Side-chain requirements for a minibinder against a pyridoxamine 5'-phosphate oxidase N-terminal domain

The target, a bacterial protein containing this domain, has the sequence MKELQEYFENSKGFGVLATADSNGKVNAAIYSRPHFLEKETVTFIMRDRLTHHNLQSNPSATFLFVEEGAGFQGKRLYLKKTREENNPELVKKIKRRKLNDDNEEPTFLVYFTVEKELPLIGA

The starting design, an 82-residue minibinder, has the sequence STEERVMRAFGKAMADIAEEQDGSEEAFEAMMRVMAMMAQLLAQGFSPQEVGRRLQERVQSLPPRQRRIAQRIVRRMRAELS

Modelled complex:
């Protein structure tokens, strides 16, 4: 877990987080690097959109992270949701973005254990 | 190569967009459209700057839902390719 934290703190890129509802209908959305707020977990800041909705009934997710270089380097994480919280103050403290966003939407911190870690390509 | 430069610019643009647009299906859709346009333009042998310029022209015809984000992706790509 420390190695994964160091990786994401030192790697810029973008991610796709895939989730599904209880019937297996899949969704994908763009997410930035996860945060590391608890031991042995990764945390995503989520708006109340379809990703968050799916995770209310199905805790499984896959995160594909692509480093910003040209070589398609990155990681695949197989995740399982463990808990979430509504904590706007902590979101403000840890958020990485520099620009104004539409802060009128509710945001949540969603916590996951990492069930499997693979390189983006291969393995 | 031109492909490497364009892909690197795209990756940097998407890294910025991801940090601005957490949880965005619109950003995912915009990304996919820009990728498709990039593939078409790269097949035509344009220079990196010309790919950027033509991308900017093409994103203006996208549906409103994706257009603003796609324009932001391409603007950042062009800055990197200049």
């Amino acid at each position: 877990m420390k190695e994964l934290q160091e990786y994401f703190e030192n790697s810029k890129g973008f991610g796709v987080l895939a989730t599904a509802d209880s019937n297996g209908k899949v969704n994908a959305a763009i997410y930035s690097r996860p945060h590391f707020l608890e031991k042995e977990t990764v945390t995503f800041i989520m708006r109340d959109r379809l990703t968050h909705h799916n995770l209310q009934s199905n805790p499984s997710a896959t995160f594909l992270f692509v480093e910003e270089g040209a070589g398609f380097q990155g990681k695949r994480l197989y995740l399982k949701k463990t808990r979430e919280e509504n904590n706007p103050e902590l979101v403000k403290k840890i958020k990485r973005r520099k620009l104004n966003d539409d802060n009128e939407e509710p945001t949540f911190l969603v916590y996951f254990t990492v069930e499997k870690e693979l390189p983006l390509i291969g393995a | 190569s031109t492909e490497e430069r364009v892909m690197r610019a795209f990756g940097k643009a998407m890294a910025d967009i991801a940090e601005e647009q957490d949880g965005s299906e619109e950003a995912f859709e915009a990304m996919m459209r820009v990728m498709a346009m990039m593939a078409q333009l790269l097949a035509q042998g344009f220079s990196p700057q010309e790919v950027g310029r033509r991308l900017q022209e093409r994103v203006q015809s996208l549906p409103p839902r994706q257009r603003r984000i796609a324009q932001r992706i391409v603007r950042r790509m062009r800055a990197e390719l200049s």

The site centres on target strands bearing the nonpolar residues F14, V16, A28, A29 and I30. Around them lie a loop running from E68 to F72 and several arginines, including R33, R47 and R49. The binder meets this surface with its first two helices and the loop between them. All structures here are models, and the effects on binding are computed from them rather than measured. Mutations always refer to the binder, and each variant is compared with the baseline, the best design so far.

The first variant, K12L, is predicted to be harmful. Both lysine and leucine lie against target E68 from the first helix, but only lysine complements its negative charge. That may explain the preference, although no salt bridge is modelled.

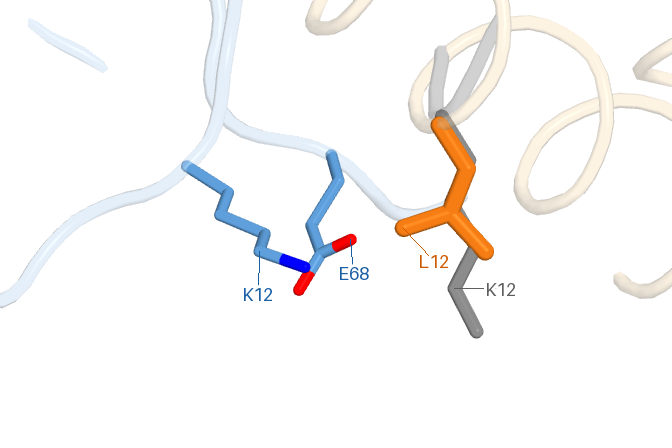
Binder mutation K12L near target K12 and E68, with the old side chain in gray, the new one in orange and target residues in blue. In every panel, a dashed line is a polar contact in that particular model; the discussion ignores those that don't recur across predictions.

F28Q, in the second helix, is expected to hurt. The phenylalanine covers target V16, A28 and I30, whereas glutamine shifts to A29 and I30 and hydrogen-bonds to the I30 backbone. Binder M14 and S24 lose their hold on I30, and binder E25 its bond to target N27. A polar amide seems a poor substitute for a ring on this nonpolar patch.

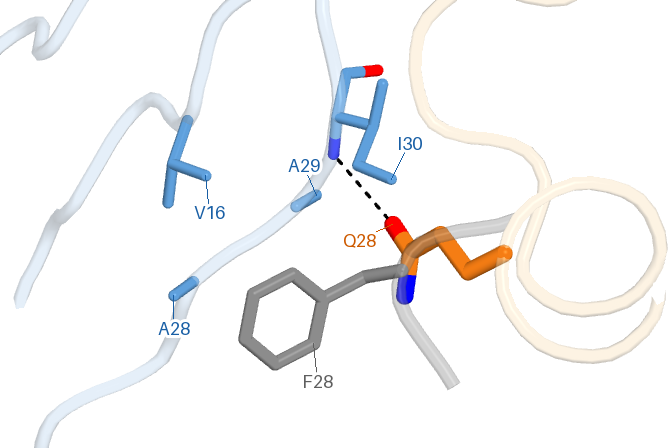
Binder mutation F28Q with target V16, A28, A29 and I30.

Shortening a nearby acid with E25D is also predicted to be harmful. Glutamate hydrogen-bonds to target N27 and rests on A29, while aspartate makes no lasting contact, and binder M14 and S24 again release target I30. With the charge unchanged, reach is the likely issue.

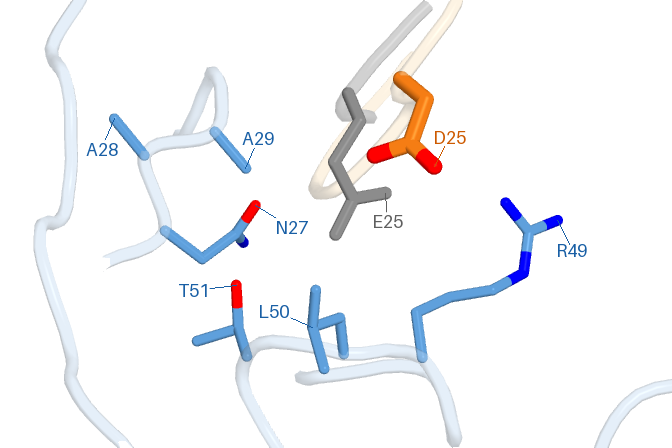
Binder mutation E25D with target N27, A28, A29 and neighbouring residues.

Together, A15V and F28L are predicted to be harmless, though no improvement, and neither is kept. Valine extends the alanine's contact with target G13 to K12 and E68, while leucine retains target A28 and I30 but misses V16. Both may be tolerated, or a gain at one position may offset a loss at the other.

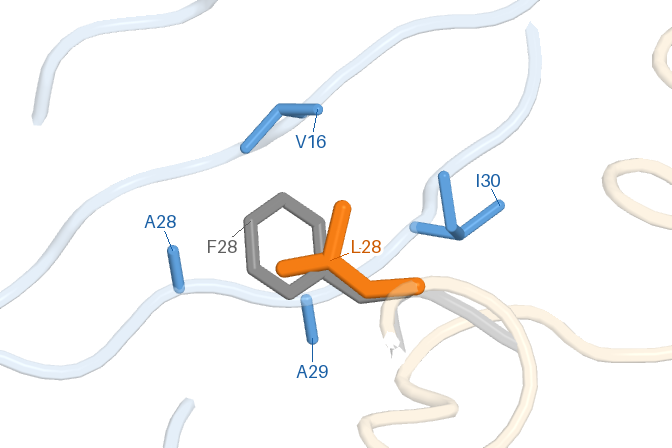
Binder mutation F28L with target V16, A28, A29 and I30.

F28M alone is expected to hurt. Like glutamine, methionine settles on target A29 and I30, leaving V16 and A28, and the same supporting contacts from binder M14, S24 and E25 disappear. Hydrophobicity is apparently not enough, and the broad, rigid ring may help seat the surrounding residues.

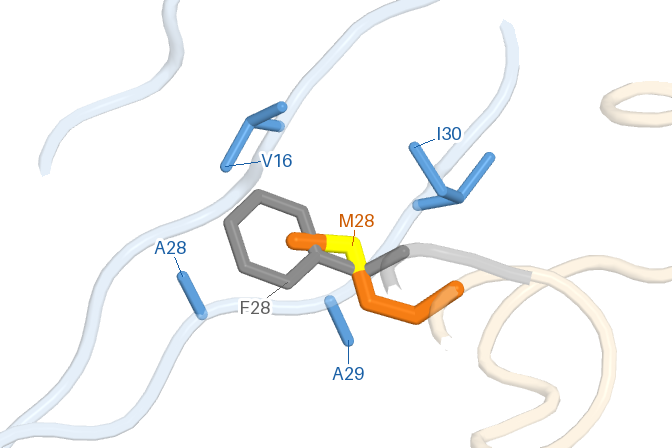
Binder mutation F28M with target V16, A28, A29 and I30.

The variant combining R8F and E25F is predicted to be harmful. At position 8, contact moves from target A70 to G69. At position 25, the ring only grazes target N27, A28 and A29 and cannot replace the glutamate's hydrogen bond. That loss is a plausible cause, but the two effects are not separated.

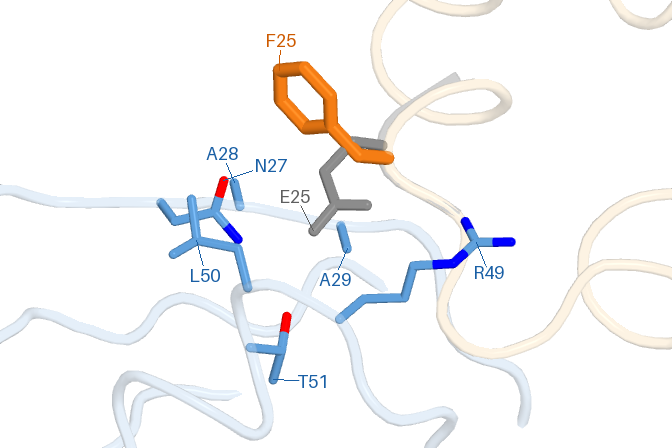
Binder mutation E25F with target N27, A28, A29 and neighbouring residues.

D22G with R76K is expected to help, and both mutations enter the baseline. In the binder's loop, the aspartate bonds to target S32 and, through its backbone, to R47. Glycine gives up S32 but bonds backbone to backbone with R47, and binder Q21 and G23 now hydrogen-bond to that arginine too, G23 leaving target I30. Glycine's flexibility may let the loop settle around R47. Position 76, in the fourth helix, has no persistent target contact with either residue, so D22G is the likelier contributor, though it is not tested alone.

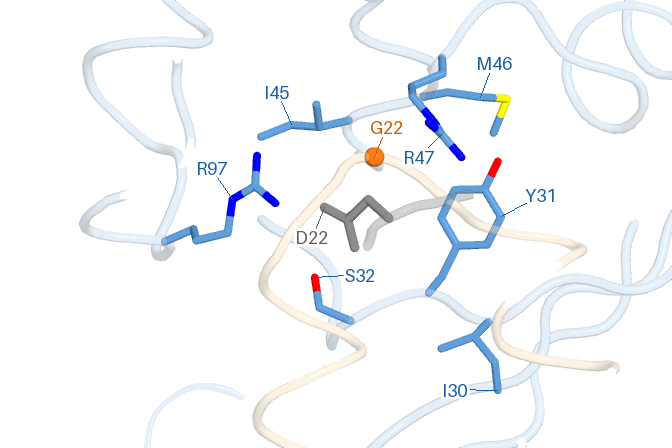
Binder mutation D22G with target I30, Y31, S32, R47 and neighbouring residues.

Introducing G22Q and E25D into this baseline is predicted to be very harmful. The glutamine engages target Y31 and S32, but the loop's bonds to R47 vanish, and G23 replaces S24 as the binder's backbone partner for target I30. The aspartate keeps the bond to target N27 this time but loses A29. Since E25D is unfavourable alone in the starting design, the rearranged loop may be only part of the cost.

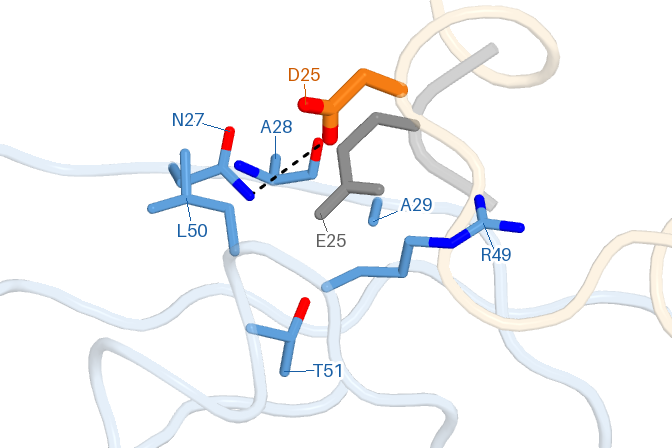
Binder mutation E25D with target N27, A28, A29, R49, L50 and T51.

Q21E is expected to hurt. An acid might seem a natural partner for target R47, yet the glutamate merely brushes R47 and I30 where glutamine forms a hydrogen bond to the arginine. Binder G22 and G23 lose their bonds to R47 as well, suggesting that loop geometry matters more here than opposite charge.

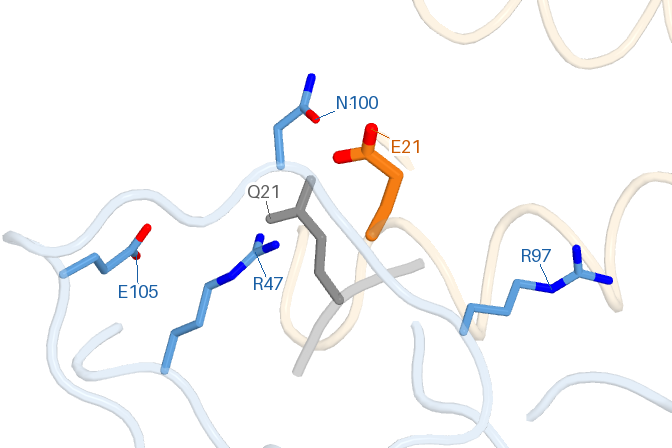
Binder mutation Q21E with target R47, R97, N100 and E105.

In the first helix, M14V is predicted to be strongly harmful. Methionine spans target F14 and I30, whereas valine reaches only F14, and binder A18 also loses contact with that ring. The short, branched side chain probably leaves the centre of the interface underfilled, and it is less suited to a helix.

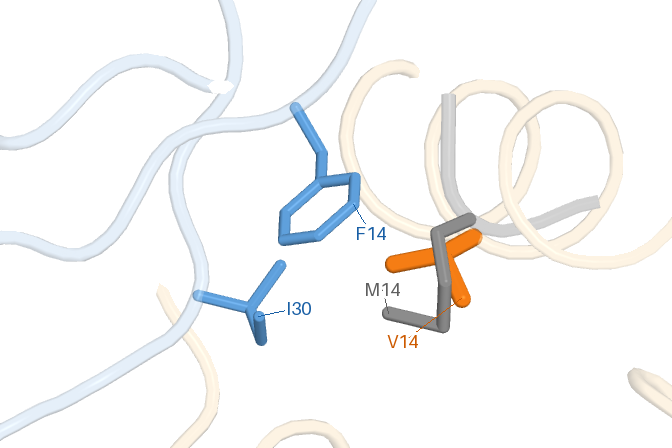
Binder mutation M14V with target F14 and I30.

The pair E20M and F28I is expected to hurt considerably. Position 20 lies against target R97 before and after, but methionine removes a negative charge beside that arginine. Isoleucine keeps target A28, A29 and I30 while losing V16. Since the leucine variant also loses V16 without an overall penalty, the contacts alone do not explain so large an effect, and either mutation could be responsible.

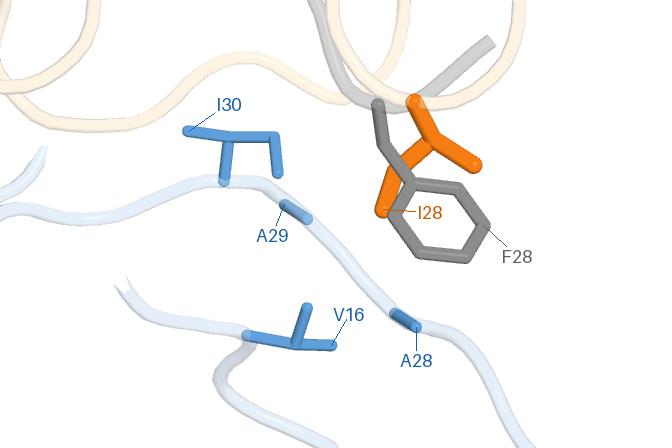
Binder mutation F28I with target V16, A28, A29 and I30.

For E25M, the predicted effect is harmful. Methionine is long enough to touch target N27 and L50, but it gives up the hydrogen bond to N27 and the contact with A29. Taken with the aspartate result, this suggests that the position needs both length and a polar tip.

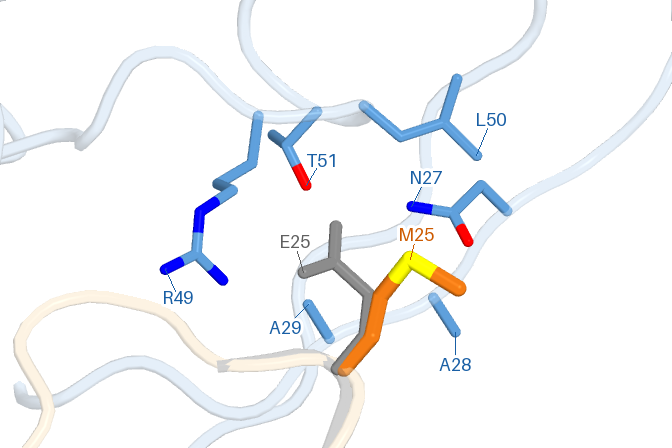
Binder mutation E25M with target N27, A29, L50 and neighbouring residues.

A18M is expected to hurt badly. Alanine fits against target F14 and S32, and methionine adds I30 and Y31. However, binder M14 loses target I30, E19 loses S32, and Q21 loses its bond to R47. The larger side chain appears to crowd out its neighbours, so its extra contacts come at a net cost.

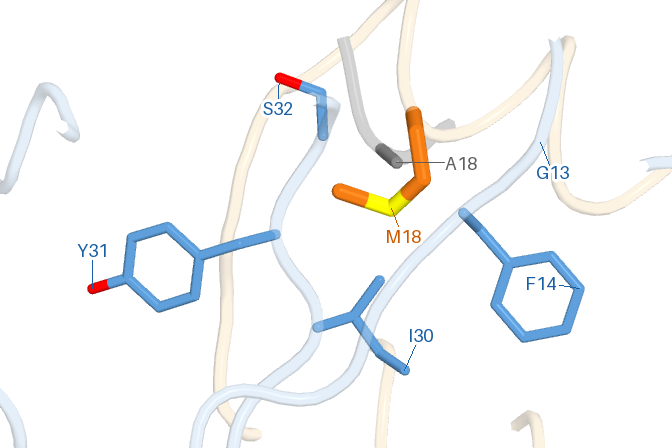
Binder mutation A18M with target F14, I30, Y31, S32 and G13.

G11H is predicted to be helpful and joins the baseline. Glycine, in the first helix, scarcely reaches target F14 and E68. Histidine lies against F14 and V66 and hydrogen-bonds to the backbone of target G69 and G71, while binder R8 and A15 gain contacts with the same target loop. The imidazole seems to fill a vacant space, offering a flat face to the nonpolar residues and nitrogens to the exposed backbone.

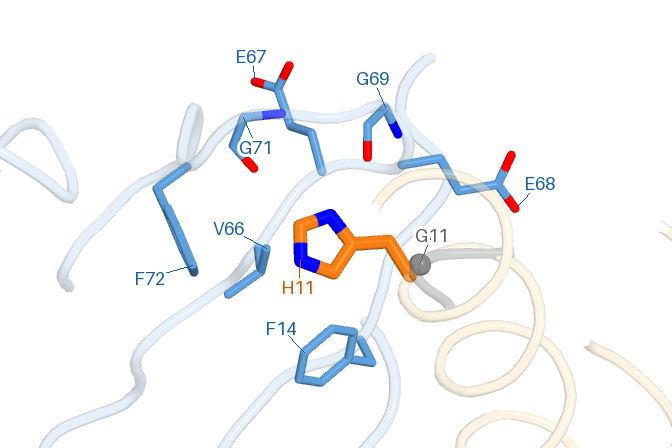
Binder mutation G11H with target F14, V66, G69, G71 and neighbouring residues.

Combining S24E with E25W is predicted to be very harmful. The new glutamate forms salt bridges with target R47 and R49, but the serine's backbone bond to I30 is lost, as are the bonds from binder G22 and G23 to R47. Tryptophan touches only target A28, whereas E25 in this baseline rests on A29 and bonds to N27 and the T51 backbone. The salt bridges apparently cannot repay these losses, though the cost cannot be divided between the mutations.

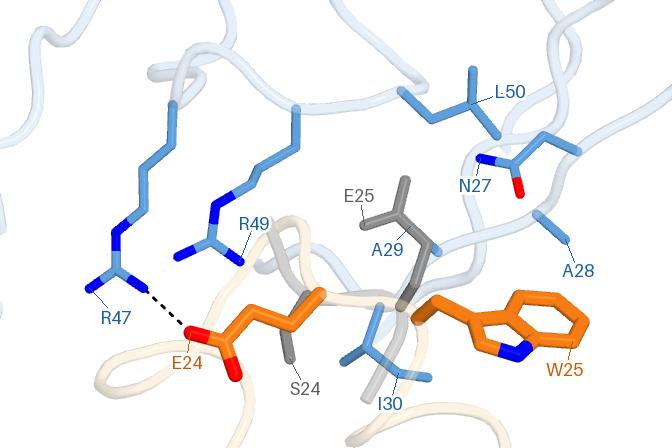
Binder mutations S24E and E25W with target N27, A28, A29, I30, R47 and R49.

H11N together with F28M is expected to hurt. Asparagine preserves the bond to the backbone of target G69 but loses G71, F14 and V66. Methionine holds target V16 and I30 here, without A28 or A29. Both mutations remove a ring and cover less surface, but F28M is already unfavourable alone, so the asparagine's share is uncertain.

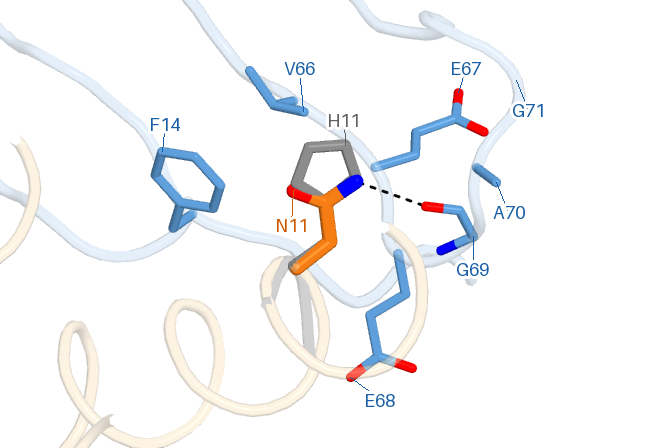
Binder mutation H11N with target F14, V66, G69, G71 and neighbouring residues.

K12H is predicted to be harmful. Histidine still touches target E68, and binder H11 gains contacts with E68 and G69, although binder A15 loses E68. Histidine is mostly uncharged at neutral pH, so this result, like that for leucine, is consistent with a preference for positive charge beside E68.

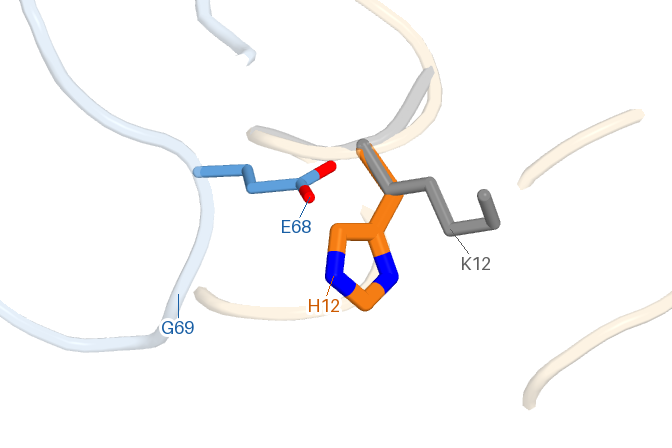
Binder mutation K12H with target E68 and G69.

The best design overall carries G11H, D22G and R76K. It is predicted to bind far better than the starting design, with a confidently modelled interface, and has the sequence STEERVMRAFHKAMADIAEEQGGSEEAFEAMMRVMAMMAQLLAQGFSPQEVGRRLQERVQSLPPRQRRIAQRIVRKMRAELS

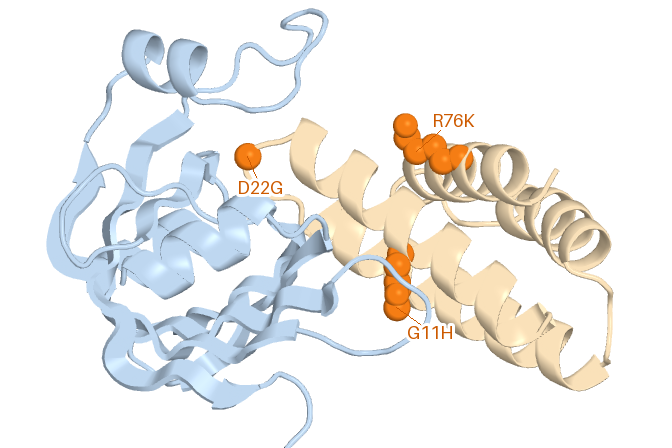
The final complex, with the target in pale blue, the binder in pale orange and the side chains that differ from the start as orange spheres.

The predictions favor a binder that covers target F14, V16 and I30 with well-fitted nonpolar side chains: a long methionine at position 14, phenylalanine at 28 and a small alanine at 18. Leucine may be tolerated at 28, but the evidence comes only from its pairing with A15V. At position 11, they favor histidine, which both lies against target F14 and V66 and bonds to the backbone at G69 and G71.

Around this core, the preferred arrangement has lysine at binder position 12 beside target E68, glutamate at 25 reaching target N27, and a loop with Q21, G22 and G23 bonding to target R47 while S24 pairs with the I30 backbone. The changes to avoid, on these predictions, are shortening position 14, adding bulk at 18, removing the charge at 12, placing a shorter or nonpolar residue at 25, and adding acids to the loop merely because target arginines are near.